# Minibinder variants against a bacterial DUF493 domain-containing protein

Target sequence: MRRIKEFDDSLEISYPCVWQYKIIGNNADVLRDSVENVINTEKFMLSVSNKSSKGKFVSYNLAVTVESNEHRLELFDRLKKIKEVKMIL

Starting binder: SLRERFTKILFNFLNDKVLEALDEGKSTDEAMIEGARSLLELWAANKGNSPIQYGIAAVLIRNILTAIADESPGLKEELKRLMAEYGLEYDDN

In silico complex, binder last:
Amino acid sequence: MRRIKEFDDSLEISYPCVWQYKIIGNNADVLRDSVENVINTEKFMLSVSNKSSKGKFVSYNLAVTVESNEHRLELFDRLKKIKEVKMIL
Amino acid sequence: SLRERFTKILFNFLNDKVLEALDEGKSTDEAMIEGARSLLELWAANKGNSPIQYGIAAVLIRNILTAIADESPGLKEELKRLMAEYGLEYDDN
């Protein structure tokens, strides 16, 4: 899950913060290994969020501490390039 | 905060709907649109329940879908049209 901006008149994102993504793929073990390999230098937690009813897909919740907006965008770009990643939310 | 928890609940709902659409054989684009529509339909179905909660949910859903549209340029116009269908304005800024 991305850190969703709270919609309030004056709220701002304070860094560092924990950013969350939903990462979807169709092979749970391969997906976990691939994501961990890409982000192994980051402070993170990765856990299963849900599995589809027919078992074809798994969603992981990735919680990662980001130090700046630039860090966050660079991380998203790295994750998006992973072959085993079907979608990122 | 209550808003952060509510955002997480809405985001989990979206994730679950996208996941099921993919399981049904939908493309990633179709799954995203179907998930977004499901979220908006859930919100619209609760219009009469709590005006405060309905209003907070609208803000949170707008933020979720705007962020997704910004990161999915190929779907941006369709997501904007879908949000407008339910009376939510896309934030271009």
């Amino acid at each position: 899950m991305r850190r969703i901006k709270e919609f309030d008149d004056s709220l701002e994102i304070s860094y560092p913060c924990v950013w969350q993504y939903k990462i979807i793929g169709n092979n749970a073990d391969v997906l976990r290994d691939s994501v961990e390999n890409v982000i192994n230098t980051e402070k993170f937690m990765l856990s299963v969020s849900n599995k589809s009813s027919k078992g074809k897909f798994v969603s992981y919740n990735l919680a990662v501490t980001v130090e700046s907006n630039e860090h966050r965008l660079e991380l998203f770009d790295r994750l998006k390039k992973i072959k085993e990643v079907k979608m990122i939310l | 905060s209550l808003r952060e928890r509510f955002t997480k609940i809405l985001f989990n709902f979206l994730n679950d709907k996208v996941l099921e659409a993919l399981d049904e054989g939908k493309s990633t684009d179709e799954a995203m649109i179907e998930g977004a529509r499901s979220l908006l339909e859930l919100w619209a179905a609760n219009k009469g329940n709590s005006p405060i909660q309905y209003g907070i949910a609208a803000v949170l859903i707008r933020n979720i879908l705007t962020a997704i549209a910004d990161e999915s340029p190929g779907l941006k116009e369709e997501l904007k049209r879908l949000m407008a269908e339910y009376g939510l304005e896309y934030d271009d800024n």

All structures and binding effects described here are computed predictions, not experimental measurements.

## 1. Mutant D23L

The replacement D23L is predicted to impair binding severely. In helix 1 of the starting binder, D23 hydrogen-bonds to target S52 and to the backbone of S53, K54 and K56. The mutant cannot be placed reliably on the target. Leucine's side chain forms no hydrogen bonds, so this target loop probably loses a polar anchor. The starting binder remains the template, the best design so far.

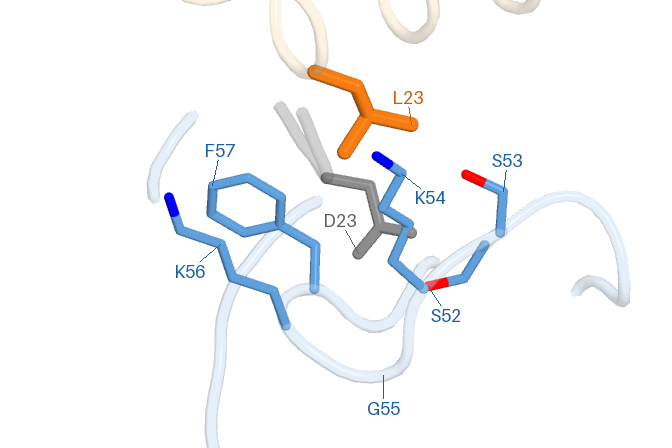
D23L beside target S52 to F57, with the old side chain gray, the new one orange and target residues blue. In every panel, a dashed line is a polar contact in that particular model; some don't hold up in repeat predictions, and the text doesn't count them.

## 2. Mutant E71Q/S72Y

Together, E71Q and S72Y are predicted to improve binding. In helix 3, Q71 keeps the glutamate's packing against target F76 and adds a hydrogen bond to target R72. In the adjoining binder loop, S72 has no stable contact, whereas Y72 reaches target F76 and hydrogen-bonds to the I88 backbone. Either the added polar contacts or the aromatic packing could be responsible, and neither replacement is tested alone. This mutant becomes the template.

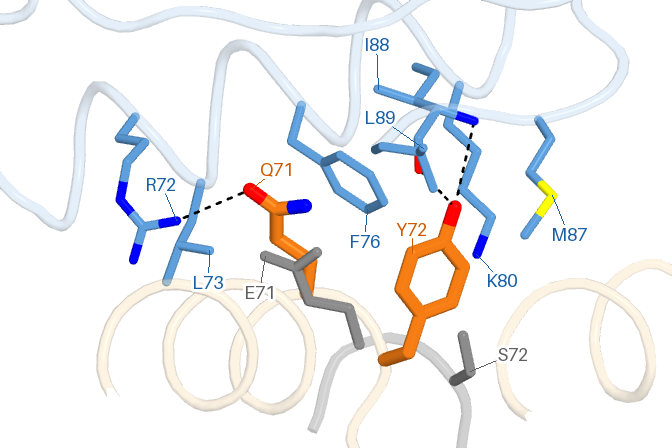
E71Q and S72Y with target R72, F76 and I88.

## 3. Mutant F11Y/N12S

Combining F11Y and N12S in helix 1 leaves predicted binding essentially unchanged. Binder F11 lies against target Q20, K22 and L89, but Y11 retains only L89. The shorter S12 merely grazes target K22, to which N12 hydrogen-bonds. New packing of binder L14 on target L89, and of binder L19 on target V58, may offset these losses. Neither replacement is kept.

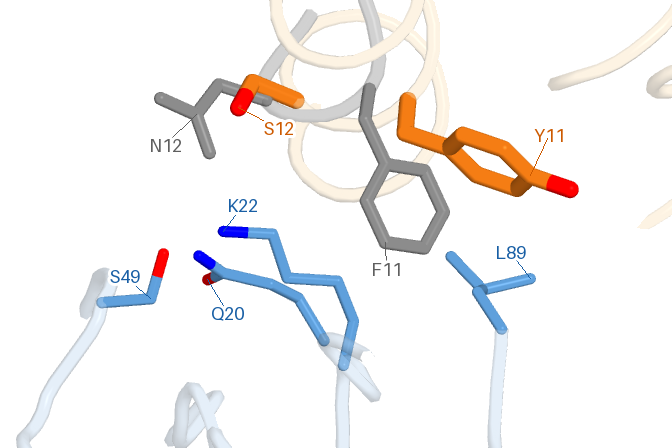
F11Y and N12S with target Q20, K22 and L89.

## 4. Mutant P51Y

No appreciable change in binding is predicted for P51Y. Neither proline nor tyrosine at this helix 3 position makes a lasting target contact, so the larger ring appears to add nothing to the interface. The template retains P51.

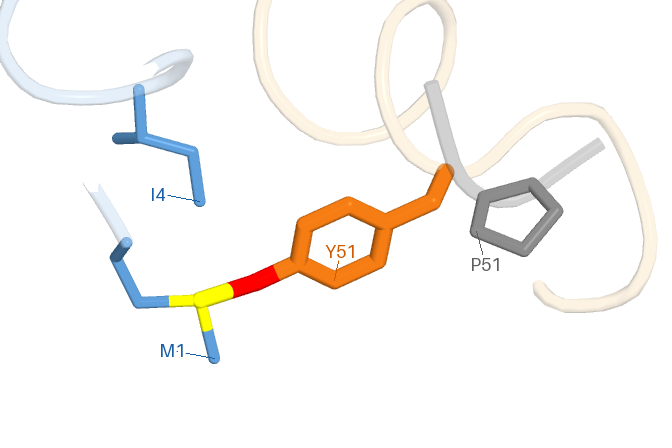
P51Y with target M1 and I4.

## 5. Mutant N12D/D23E

With N12D and D23E, binding is predicted to stay about the same. At binder position 12, the hydrogen bond to target K22 becomes a salt bridge. E23 still hydrogen-bonds to target S52 and the backbone of K54 and K56, though no longer to S53, and binder L22 loses contact with target I24. Unlike leucine, glutamate preserves the carboxylate, which plausibly explains why the loop remains engaged. The template is unchanged.

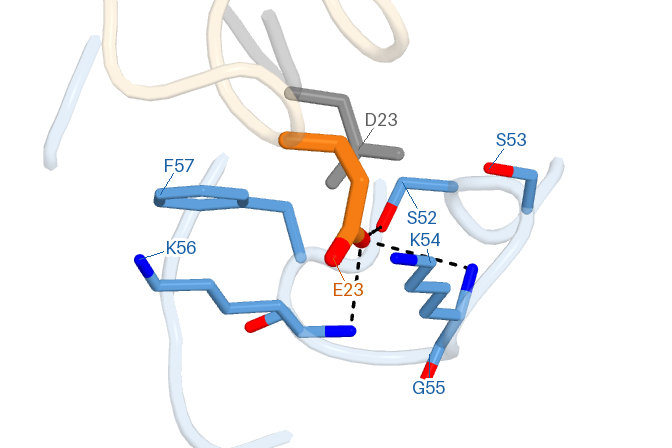
D23E with target S52, S53, K54 and K56.

## 6. Mutant L19V

The helix 1 replacement L19V is predicted to have little effect on binding. Binder L19 covers target I24, N50, K51, S52, F57 and S59, while valine reaches only I24 and S52. A smaller branched hydrophobic group apparently suffices, despite the narrower footprint. Leucine stays in the template.

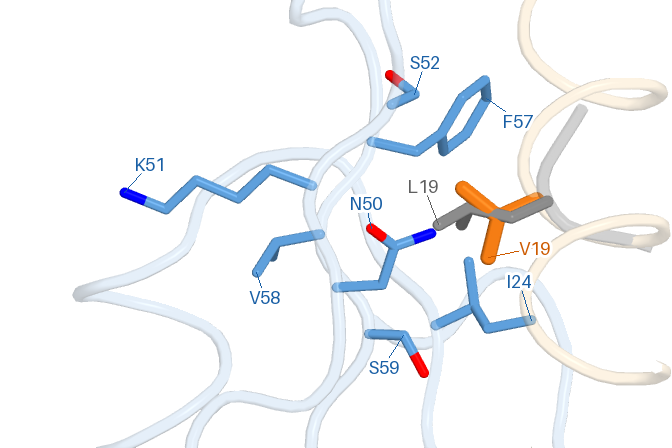
L19V with target I24, N50, S52, F57 and S59.

## 7. Mutant N15D

Predicted binding holds steady with N15D. In helix 1, N15 rests on target K22 and L89 and hydrogen-bonds to S59. Aspartate keeps the K22 and S59 interactions and trades the L89 contact for a hydrogen bond to target S49. The exchange seems even, and it is not adopted.

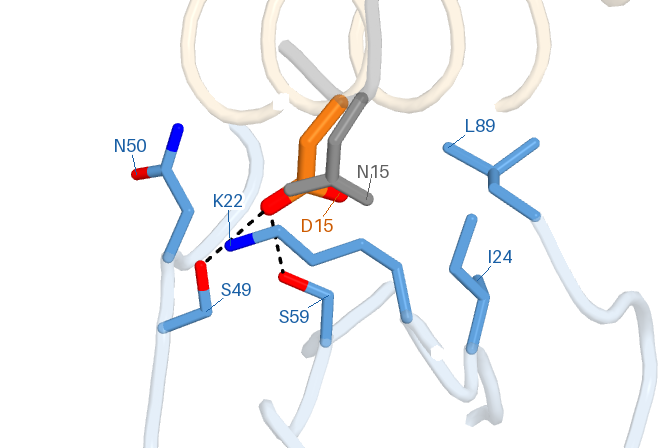
N15D with target K22, S49, S59 and L89.

## 8. Mutant M32Q

M32Q is predicted neither to improve nor to impair binding appreciably. From helix 2, methionine packs against target M87 and L89, whereas the more polar glutamine touches only M87. Binder Y72 gains packing against target I88, which may compensate. The template keeps M32.

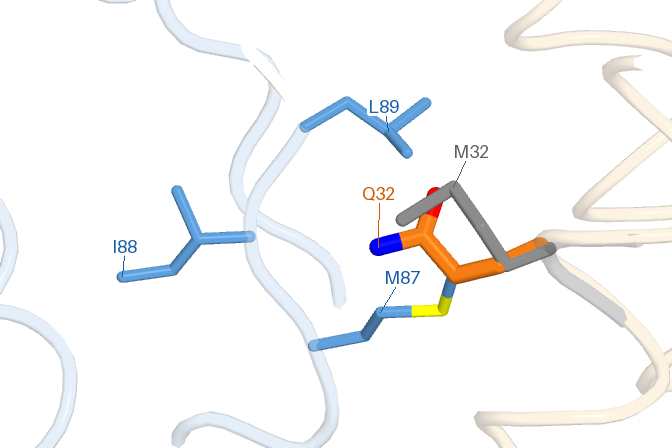
M32Q with target M87, I88 and L89.

## 9. Mutant Y72F/D91Q

The loop replacements Y72F and D91Q leave predicted binding much as it is. Lacking the hydroxyl, F72 gives up the hydrogen bond to the target I88 backbone and shifts from target F76 to M87. Q91 packs against target L11, which D91 only brushes. Meanwhile, target L89 exchanges binder N15 and M32 for L14 and I68 as partners. The tyrosine's hydrogen bond thus seems dispensable in this combination. Neither replacement is carried forward.

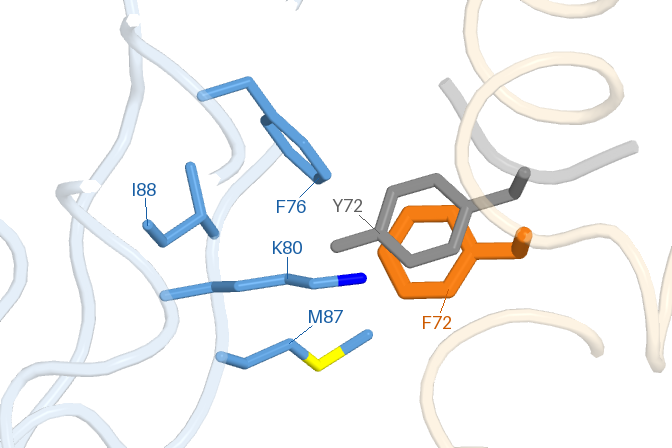
Y72F with target F76, M87 and I88.

## 10. Mutant A67I

A67I, in helix 3, is predicted to improve binding. Alanine touches only target W19, while isoleucine keeps that contact and extends to target L11. The larger branched side chain probably fills space between these hydrophobic residues and buries more nonpolar surface. This mutant is the new template.

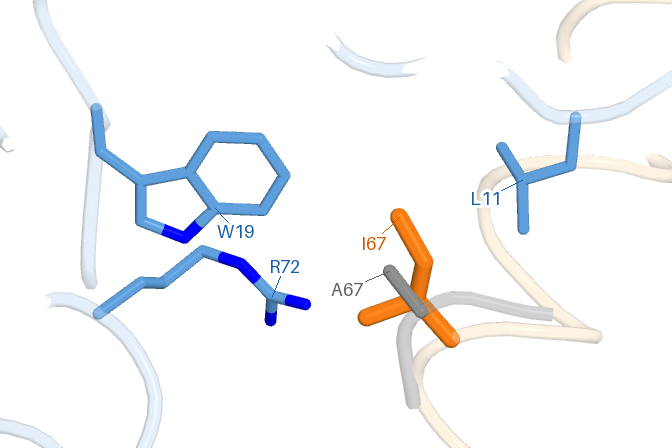
A67I with target L11 and W19.

## 11. Mutant R62Y

R62Y, also in helix 3, is predicted to impair binding. Binder R62 lies against target D9 and hydrogen-bonds to its backbone, whereas tyrosine packs on target I4 instead. Binder F11 also loses target Q20 and K22, and binder T66 loses target L11. A new salt bridge from binder E89 to target R3 apparently cannot make up the difference. A long, positive hydrogen-bond donor likely suits this acidic loop better, and R62 is retained.

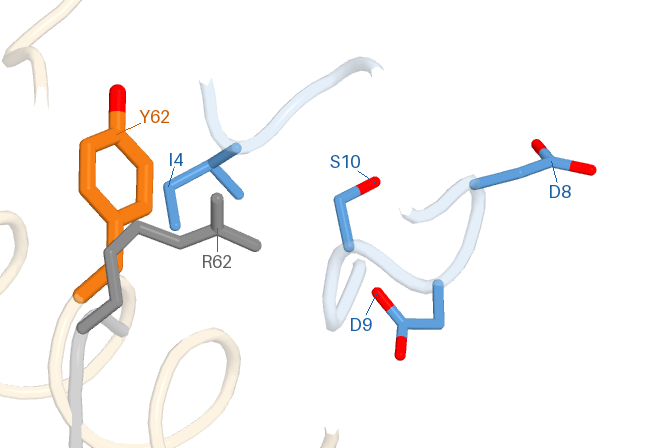
R62Y with target I4, D8, D9 and S10.

## 12. Mutant L14Y

For L14Y in helix 1, the prediction is no real change in binding. Tyrosine packs against target L89, which leucine hardly reaches, and binder I68 also meets L89. However, binder N15 loses L89 and binder F11 loses target Q20. The added bulk seems only to redistribute contacts, and the template stands.

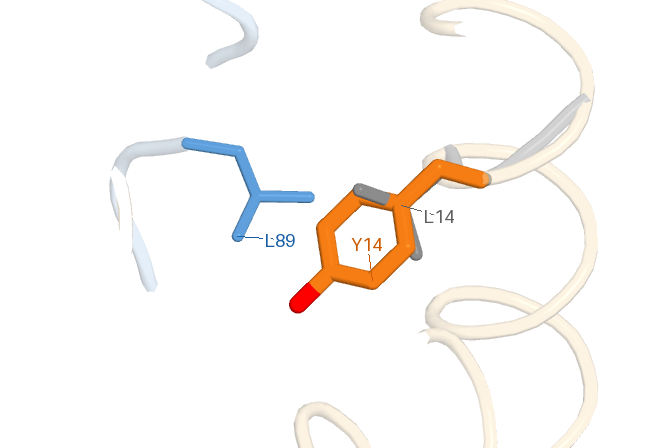
L14Y with target L89.

## 13. Mutant L19A/M32Q

Pairing L19A with M32Q is predicted to impair binding severely. Of the broad target surface under L19, alanine retains only I24, and Q32 again keeps target M87 but loses L89. Binder F11 parts from target Q20, K22 and L89, although binder V18 gains target I24 and binder I68 gains L89. Because M32Q alone is neutral on an earlier template, the small alanine is the likelier cause, though a joint effect cannot be excluded. The mutant is discarded.

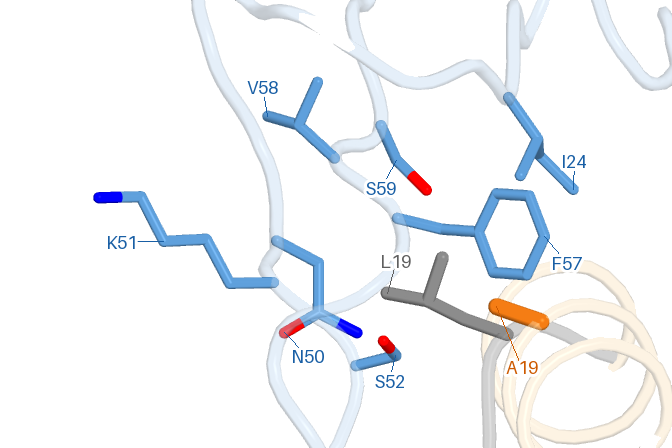
L19A with target I24, N50, S52, F57 and S59.

## 14. Mutant L19N

Replacing binder L19 with asparagine is predicted to impair binding. N19 touches target I24 and S52, as valine does, and hydrogen-bonds to S59. Binder F11 again loses target Q20, K22 and L89, while additions elsewhere include a salt bridge from binder D70 to target R72. Taken with the valine and alanine mutants, this suggests that position 19 needs both nonpolar character and some bulk. The template keeps leucine.

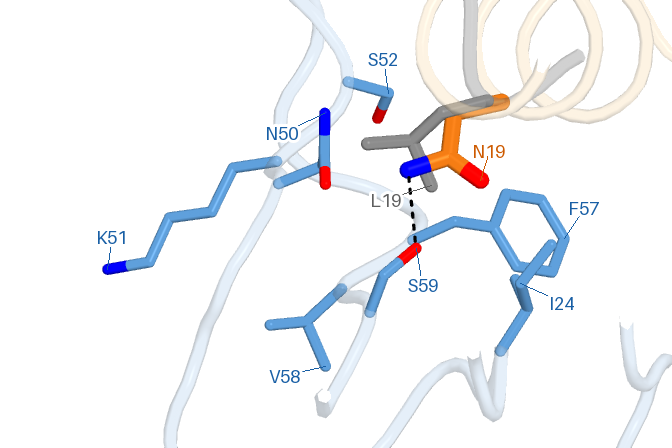
L19N with target I24, S52, F57 and S59.

## 15. Mutant N15D

On the template that now contains I67, N15D is again predicted to leave binding about the same. Aspartate keeps target K22 and S59, loses L89 and hydrogen-bonds to S49. Elsewhere, a salt bridge forms between binder R3 and target D9, while binder E20 loses its hydrogen bonds to target S53. These changes appear to balance, and N15 stays.

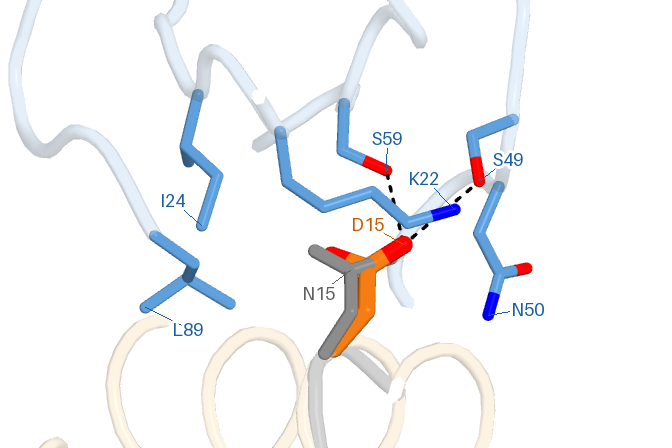
N15D with target K22, S49, S59 and L89.

## 16. Mutant I68Q

The helix 3 replacement I68Q is predicted to improve binding. In the template, isoleucine has no persistent target contact, whereas glutamine packs against target L89. Its longer, flexible side chain may reach the leucine more readily. However, I68 also touches L89 in several mutants that bring no gain, so this contact does not fully explain the result. The mutant becomes the template.

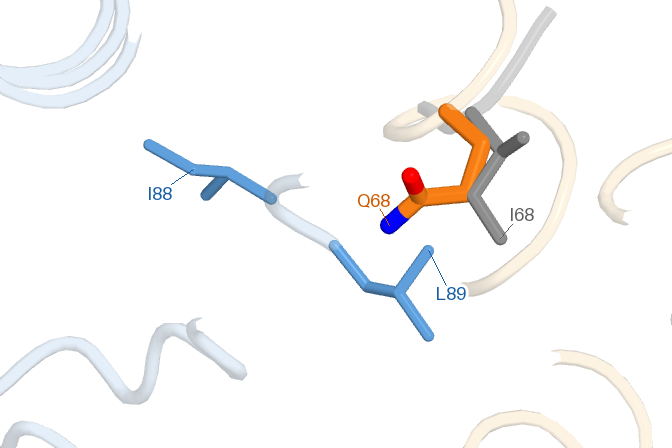
I68Q with target I88 and L89.

## Final design and target preferences

The best design overall carries A67I, I68Q, E71Q and S72Y. Its interface is modelled with confidence, and its predicted binding is greatly improved over that of the starting binder.

Final sequence: SLRERFTKILFNFLNDKVLEALDEGKSTDEAMIEGARSLLELWAANKGNSPIQYGIAAVLIRNILTIQADQYPGLKEELKRLMAEYGLEYDDN

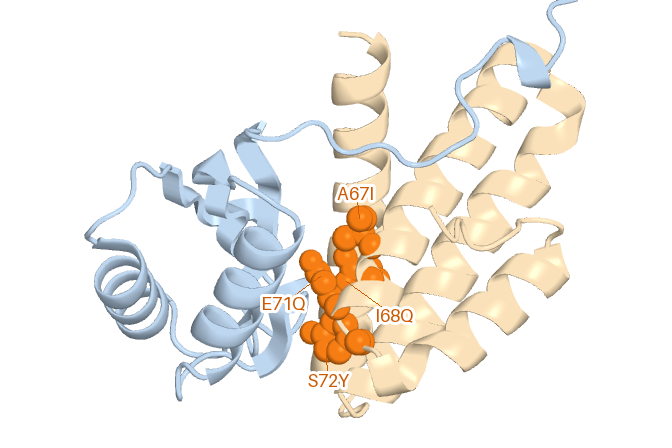
The final complex, with the target pale blue, the binder pale orange and side chains that differ from the start shown as orange spheres.

The predictions favor preserving the anchors in helix 1. Binder position 23 suits a carboxylate that hydrogen-bonds to the target loop from S52 to K56. Position 19 suits a branched hydrophobic residue, leucine or valine, against target I24 and S52. Binder F11, V18, L22 and M32 supply further nonpolar packing across target I24, F57, M87 and L89, while positions 12 and 15 accept small polar or acidic residues near target K22.

The predicted gains come from helix 3 and the following loop: isoleucine at 67 against target L11 and W19, glutamine at 68 beside target L89, and the Q71/Y72 pair against target R72, F76 and I88. Arginine is favored at binder position 62, next to target D9.

The predictions argue against leucine at binder position 23, tyrosine at 62, and asparagine or, probably, alanine at 19. Tyrosine at 14 or 51 offers no expected benefit, and a new contact is of little apparent value when established ones are lost with it.